# Substitutions in a minibinder against a Litoribrevibacter universal stress protein

The target is a universal stress protein from Litoribrevibacter. Its binding site combines a phenylalanine-rich stretch with a neighbouring helix that carries both aliphatic and polar side chains.

Target sequence: MTNYSTILLAVDLSEESEKVIEPAKTFVNAFGSKIHVLHTIEPFAFAFGGDIPFDVVEIQDQLIEHAKENMRQLINKTGIEVVETDVVVGSVNAEVHRKAKEIDADLVIVGSHGRHGLALLLGSHASDVIHHAEYDVLAVRI

Starting binder, 77 residues: MSKKAKMVLKYLMVLKFLAKGIAEDLEEIIELVERVGDEVFENEEYEEEFDRKVDKYERTVSLYNDTMDAFIAYLNQ

Predicted complex (target, then binder):
């Protein structure tokens, strides 16, 4: 039986992120879990189809800094005890998997927006992530 | 041009390109449904293609929203 000692919490930093955090607090209280929080920002190349005709580095840096501030506010507002927060640029699926392996996560907690929500948070390969994962996944309806 | 005006312009250019990306994402979904009709809900391969395109669309929208939020925060400094 997994002890859920190390949990990766993937949040989108929306107002609905509190709904994902509340179950995580329950796991802390029940198992003494160490919580790592991750937010992923999609690279502009993904959205623009590759070539970007102007320099977006400064805007990308602003998105990262804004997300870090939103992360701090979310942690303070909810009072969740965490060992790490991280903001990265990349696809949600790839970055969640990479981080979960890095920290040896027992559980990954993500939000879900109904019928397409899990696929969107885990990418178009959601079944591959779940089937090959060395960790449990909890999808919280938001 | 001032530093603030240059930053505002950069934000607006990024938002414009993301808005174009959203429209292109929707067009691809429309073209799929137009091409395959009811099979988009009845054929596992087409349903998976539809879900992938909706996923792409929603991720582009998310990036647009993040950029808009950062822009508004920048304006309120």
């Amino acid at each position: 039986m997994t002890n859920y000692s190390t949990i990766l919490l993937a949040v989108d930093l929306s107002e609905e992120s509190e709904k994902v955090i509340e179950p995580a607090k329950t796991f802390v209280n029940a198992f003494g879990s160490k919580i790592h929080v991750l937010h992923t920002i999609e690279p502009f190349a993904f959205a623009f189809g590759g070539d970007i005709p102007f320099d977006v580095v400064e805007i990308q840096d602003q998105l990262i800094e804004h997300a870090k501030e939103n992360m701090r506010q979310l942690i303070n507002k909810t009072g969740i005890e965490v060992v790490e927060t991280d903001v990265v640029v990349g696809s949600v699926n790839a970055e969640v998997h990479r981080k979960a392996k890095e920290i040896d996560a027992d559980l990954v907690i993500v939000g879900s927006h109904g019928r397409h929500g899990l696929a969107l948070l885990l990418g178009s390969h959601a079944s591959d992530v779940i089937h090959h994962a060395e960790y449990d996944v909890l999808a919280v309806r938001i | 041009m001032s530093k603030k005006a240059k930053m505002v312009l950069k934000y607006l250019m990024v938002l414009k390109f993301l808005a174009k990306g959203i429209a292109e994402d929707l067009e691809e979904i429309i073209e799929l449904v137009e091409r395959v009709g009811d099979e988009v809900f009845e054929n596992e391969e087409y349903e998976e293609e539809f879900d992938r395109k909706v996923d792409k669309y929603e991720r582009t929208v998310s990036l647009y929203n993040d950029t808009m939020d950062a822009f508004i925060a920048y304006l309120n400094q």

Every structure and outcome here comes from computation, and none from a measured affinity.

At the start, binder helix 1 lays M13, V14, F17 and L18 across the target's F44, F48 and F54 patch, while helix 3 meets target E42, F46, H66 and L120. Each round modifies the reference, meaning the best design so far.

## Round 1: D69S

Binder D69, on helix 3, only grazes target H66. With serine there, computed binding is about the same. S69 hydrogen-bonds to that histidine, while binder E47 loses its salt bridge to target R115. The starting design remains the reference.

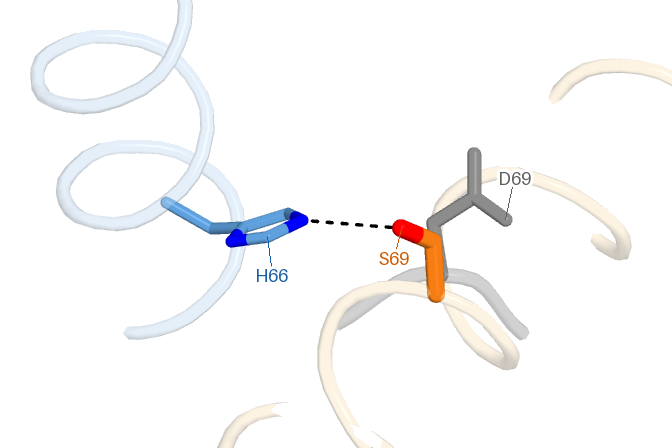
D69S beside target H66, with the old side chain gray, the new one orange and target residues blue. Here and below, any dashes link polar atoms that lie close in one sampled model; some don't hold up in repeat predictions, and the text doesn't count them.

## Round 2: R52S

Serine replaces helix 3's R52, which rests against target S124. Computed binding holds steady, and the substitution is not kept. S52 has no lasting contact, the E47 salt bridge again disappears, and binder M7 picks up target I59. The arginine appears dispensable.

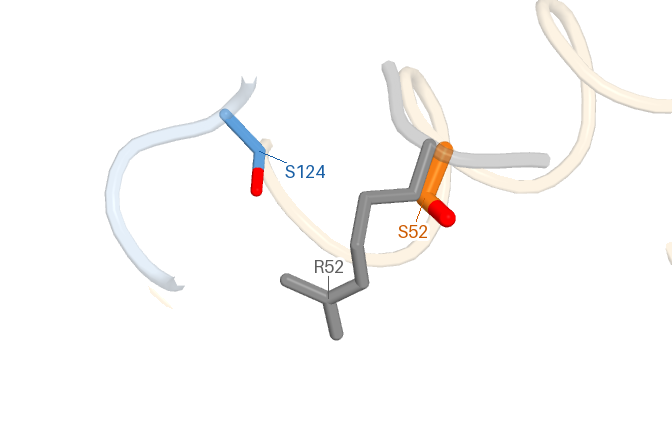
R52S with target S124.

## Round 3: K56R + Y57F

On binder helix 3, K56 lies against target F46, while Y57 has no consistent partner. The pair leaves computed binding essentially unchanged and is dropped. R56 hydrogen-bonds to the backbone of target F46 and A47, and F57 stays out of the interface. Exchanging packing for hydrogen bonds may be an even trade.

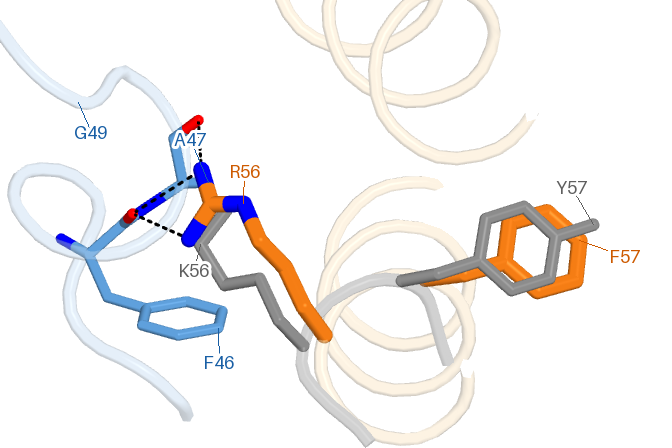
K56R + Y57F near target F46, A47 and G49.

## Round 4: L18Q + G21L

Both positions are on binder helix 1, where L18 sits against target F44 and F48 and G21 makes no regular contact. Computed binding goes down sharply, so the reference stands. The variant cannot be placed reliably on the target. A polar amide may suit the aromatic patch poorly, or a leucine at 21 may crowd it, but the two effects cannot be separated.

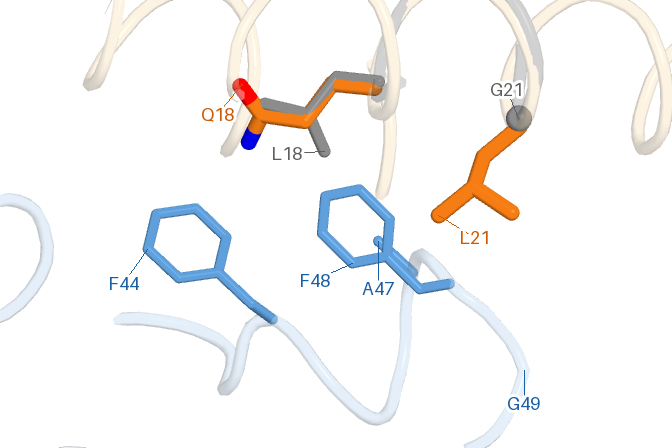
L18Q + G21L laid onto the reference pose, with target F44, A47 and F48.

## Round 5: F17V + A73F

Binder F17, on helix 1, covers target F48, P53 and F54, and A73, on helix 3, brushes target H66. There is no real movement in computed binding, and neither substitution is kept. V17 retains only F48, while F73 settles against the histidine. Added contacts, including a hydrogen bond from binder Y11 to target Q62, may offset the losses.

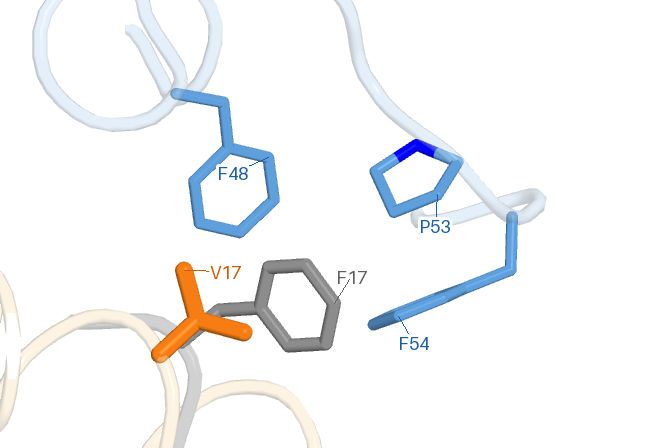
F17V with target F48, P53 and F54.

## Round 6: Y11F + R59E

Helix 1's Y11 contacts target I59 and Q62, while helix 3's R59 leans on target F46 and forms a salt bridge with target E42. Computed binding stays level, leaving the reference as it is. F11 keeps the tyrosine's partners, E59 puts a negative charge near E42, and the E47 salt bridge is lost. The contacts do not explain why this is tolerated.

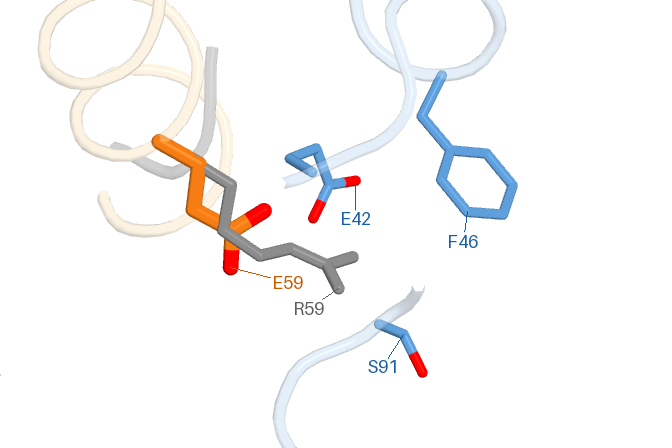
R59E with target E42, F46 and S91.

## Round 7: K10Y + A73N

Binder K10, on helix 1, pairs with the charge of target E58 and touches target I59; binder A73 skims target H66. A large drop in computed binding follows, and the pair is discarded. No dependable bound arrangement emerges. Swapping a flexible cation for a bulky ring is a plausible cause, although A73N could contribute.

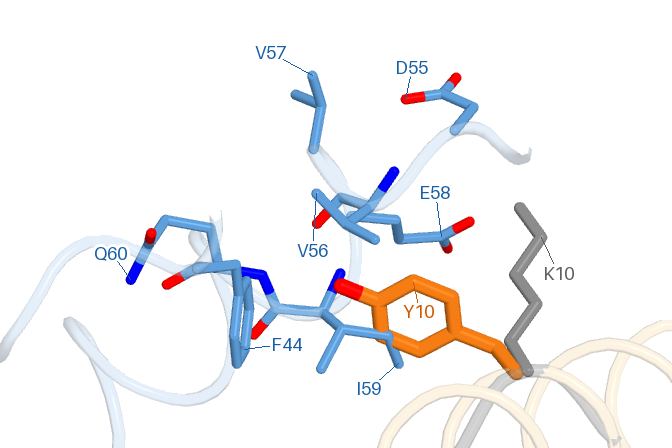
K10Y laid onto the reference pose, with target residues including D55, E58 and I59.

## Round 8: F17M + R52H

Binder F17 spans target F48, P53 and F54, and binder R52 meets target S124. Computed binding comes out much the same, so both original residues stay. M17 reaches the same partners, H52 has no stable contact, and binder Y11 gains a hydrogen bond to target Q62. A flexible hydrophobic chain seems able to stand in for the ring.

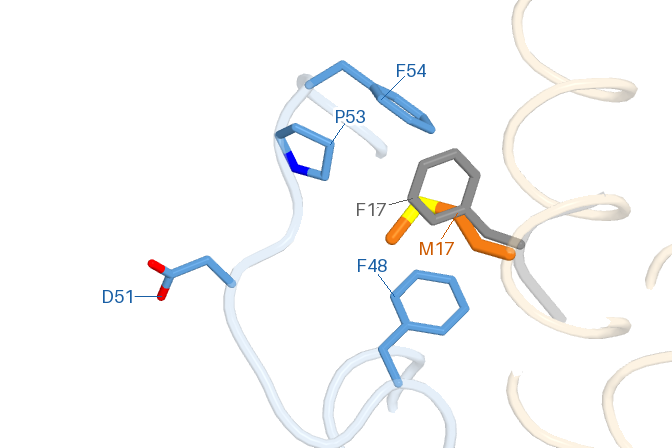
F17M with target F48, P53 and F54.

## Round 9: K56R + D69E

These helix 3 substitutions preserve charge at K56, which contacts target F46, and at D69, on the fringe of target H66. Computed binding is flat, and the reference is unchanged. R56 both touches F46 and hydrogen-bonds to its backbone, while E69 lies against the histidine. The extra reach apparently adds little.

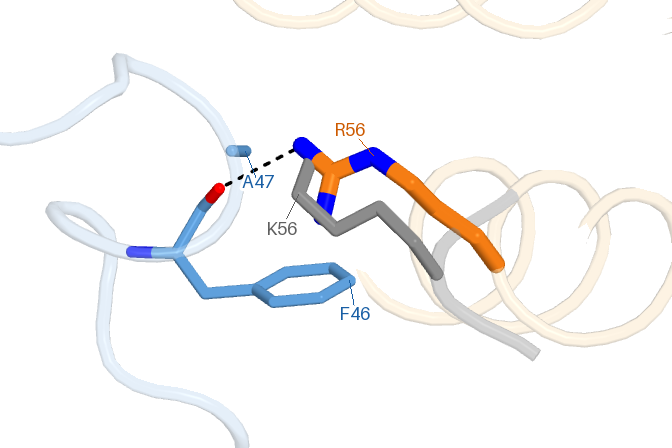
K56R with target F46 and A47.

## Round 10: D25E

Binder D25, on helix 1, has no persistent target contact. Lengthening it makes no appreciable difference to computed binding, and it is not carried forward. E25 just reaches target A47, probably too lightly to matter, and binder E47 gains packing against target R115.

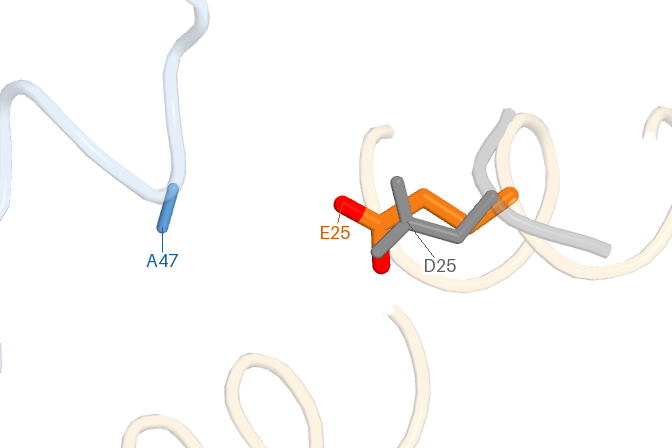
D25E with target A47.

## Round 11: F17M + D66E

Binder F17 sits on target F48, P53 and F54, while D66, on helix 3, hardly reaches target L63. Computed binding goes up, and this variant becomes the reference. M17 contacts F48 and P53, and E66 hydrogen-bonds to H39 on a target strand. Since F17M was part of a neutral pair in round 8, glutamate's longer reach is the likelier explanation, though D66E is not tested alone.

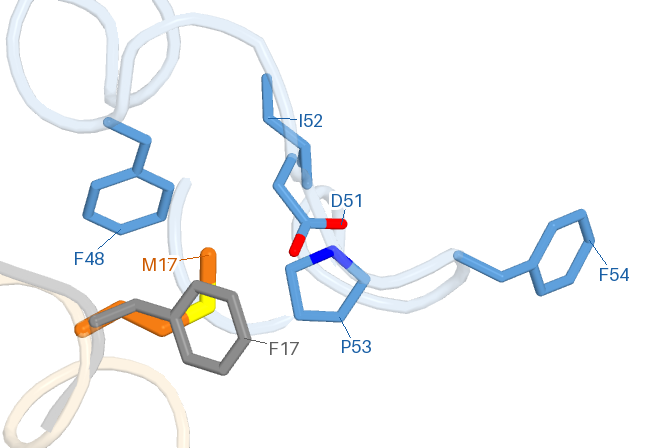
F17M with target F48, I52, P53 and F54.

## Round 12: L18W + L63T

Binder L18 nestles against target F44 and F48, and binder L63, on helix 3, against target E42 and F44. This time computed binding goes down steeply, and both leucines are retained. W18 touches F44 and A47 but leaves F48, while T63 only grazes E42. Binder R59 also loses its salt bridge, though round 6 suggests that is tolerable. Disrupted packing around target F44 is the more likely cause, from either substitution or both.

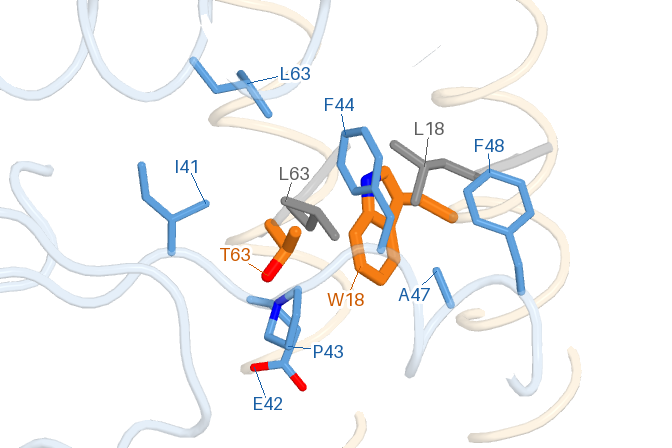
L18W + L63T with target E42, F44, A47 and F48.

## Round 13: E31D

Binder E31, on helix 1, makes no sustained contact with the target. Computed binding is indifferent to the change, which is not adopted. D31 likewise finds no partner, as expected away from the interface.

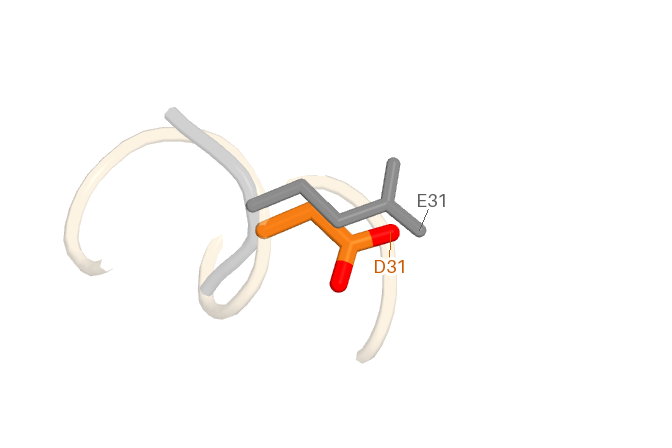
E31D, with no target residue close enough to draw.

## Round 14: E66F

Phenylalanine replaces binder E66, the hydrogen-bond partner of target H39. Computed binding goes up, and F66 joins the reference. The hydrogen bond is gone, but the ring lies against L63, H66 and A67 on the target helix. This single substitution suggests that covering that largely nonpolar surface is worth more than the polar link.

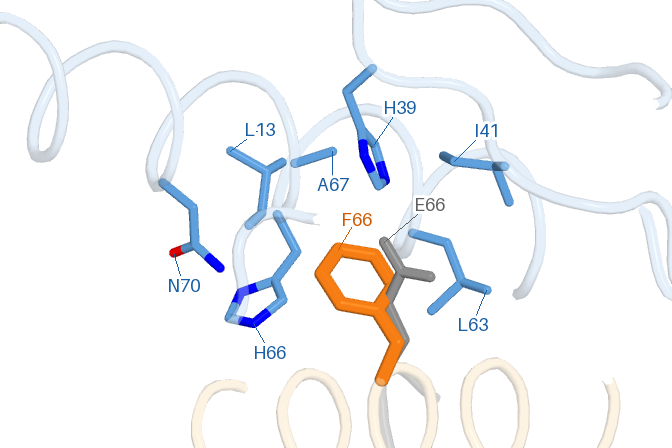
E66F with target H39, L63, H66 and A67.

## Round 15: M7L + K56H

In the current reference, helix 1's M7 touches target E58, and helix 3's K56 rests on target F46 and hydrogen-bonds to its backbone. Together the substitutions send computed binding up, and both are kept. L7 contacts target E58 and Q62, while H56 preserves both interactions with F46. Less flexible side chains may hold these contacts at lower entropic cost, but neither can be credited alone.

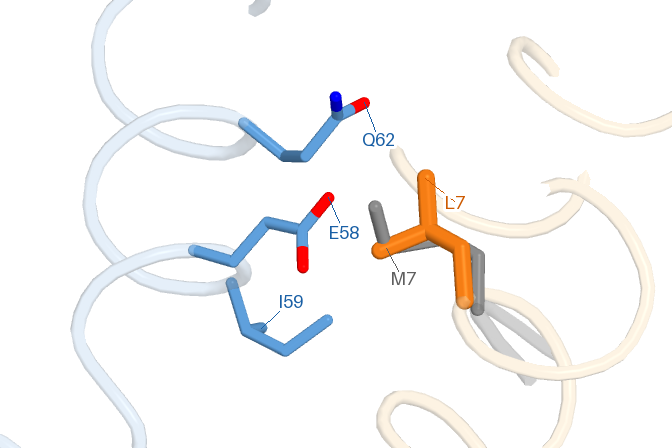
M7L with target E58, I59 and Q62.

## Round 16: L18M + A70N

Binder L18 contacts target F44 and F48, and A70, on helix 3, sits against target H66. Computed binding goes down, so the pair is set aside. M18 adds target A47, and N70 reaches target Q62, L63 and H66, hydrogen-bonding to the last. However, binder L7 loses Q62, and binder K10 gives up target E58 and I59 for the backbone of target D55. The local gains may come at the price of shifting helix 1.

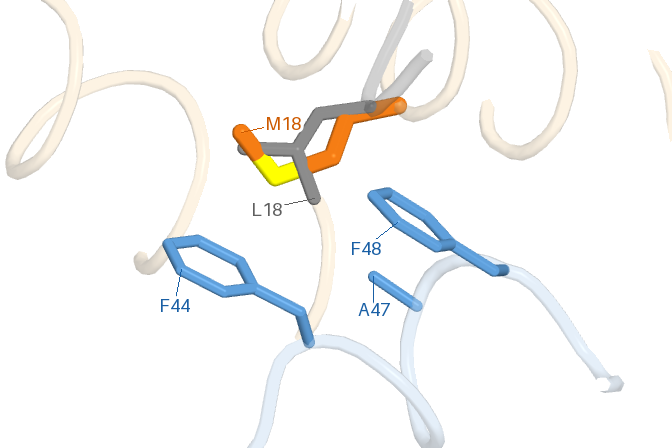
L18M with target F44, A47 and F48.

## The final design

The best design is the round 15 variant, M7L + F17M + K56H + D66F relative to the start. Its computed binding is far above that of the starting binder, and its interface is predicted with confidence.

Final sequence: MSKKAKLVLKYLMVLKMLAKGIAEDLEEIIELVERVGDEVFENEEYEEEFDRKVDHYERTVSLYNFTMDAFIAYLNQ

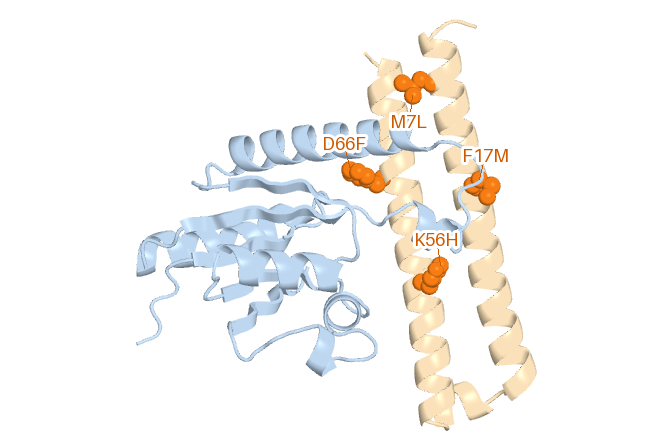
The final complex, with the target pale blue, the binder pale orange and side chains that differ from the start as orange spheres.

## What this target wants

The predictions favor hydrophobic cover over target F44, F48 and F54, supplied by binder M13, V14, M17, L18 and L63. Position 17 accepts phenylalanine or methionine. At binder position 66, phenylalanine does better than the acidic residues tried, ending up against target I41, L63, H66 and A67. Binder L7 and H56 are favored as a pair, and K10 and Y11 meet target E58, I59 and Q62 with a positive charge and an aromatic ring.

The substitutions tried at binder positions 25, 31, 52 and 69 make little predicted difference, and an extra hydrogen bond is no guarantee of a gain. The predictions argue against the pairs that replace L18 (along with G21, L63 or A70) or K10 (along with A73). Although neither residue is tested alone, the cautious choice is to keep leucine on the aromatic patch and lysine beside target E58.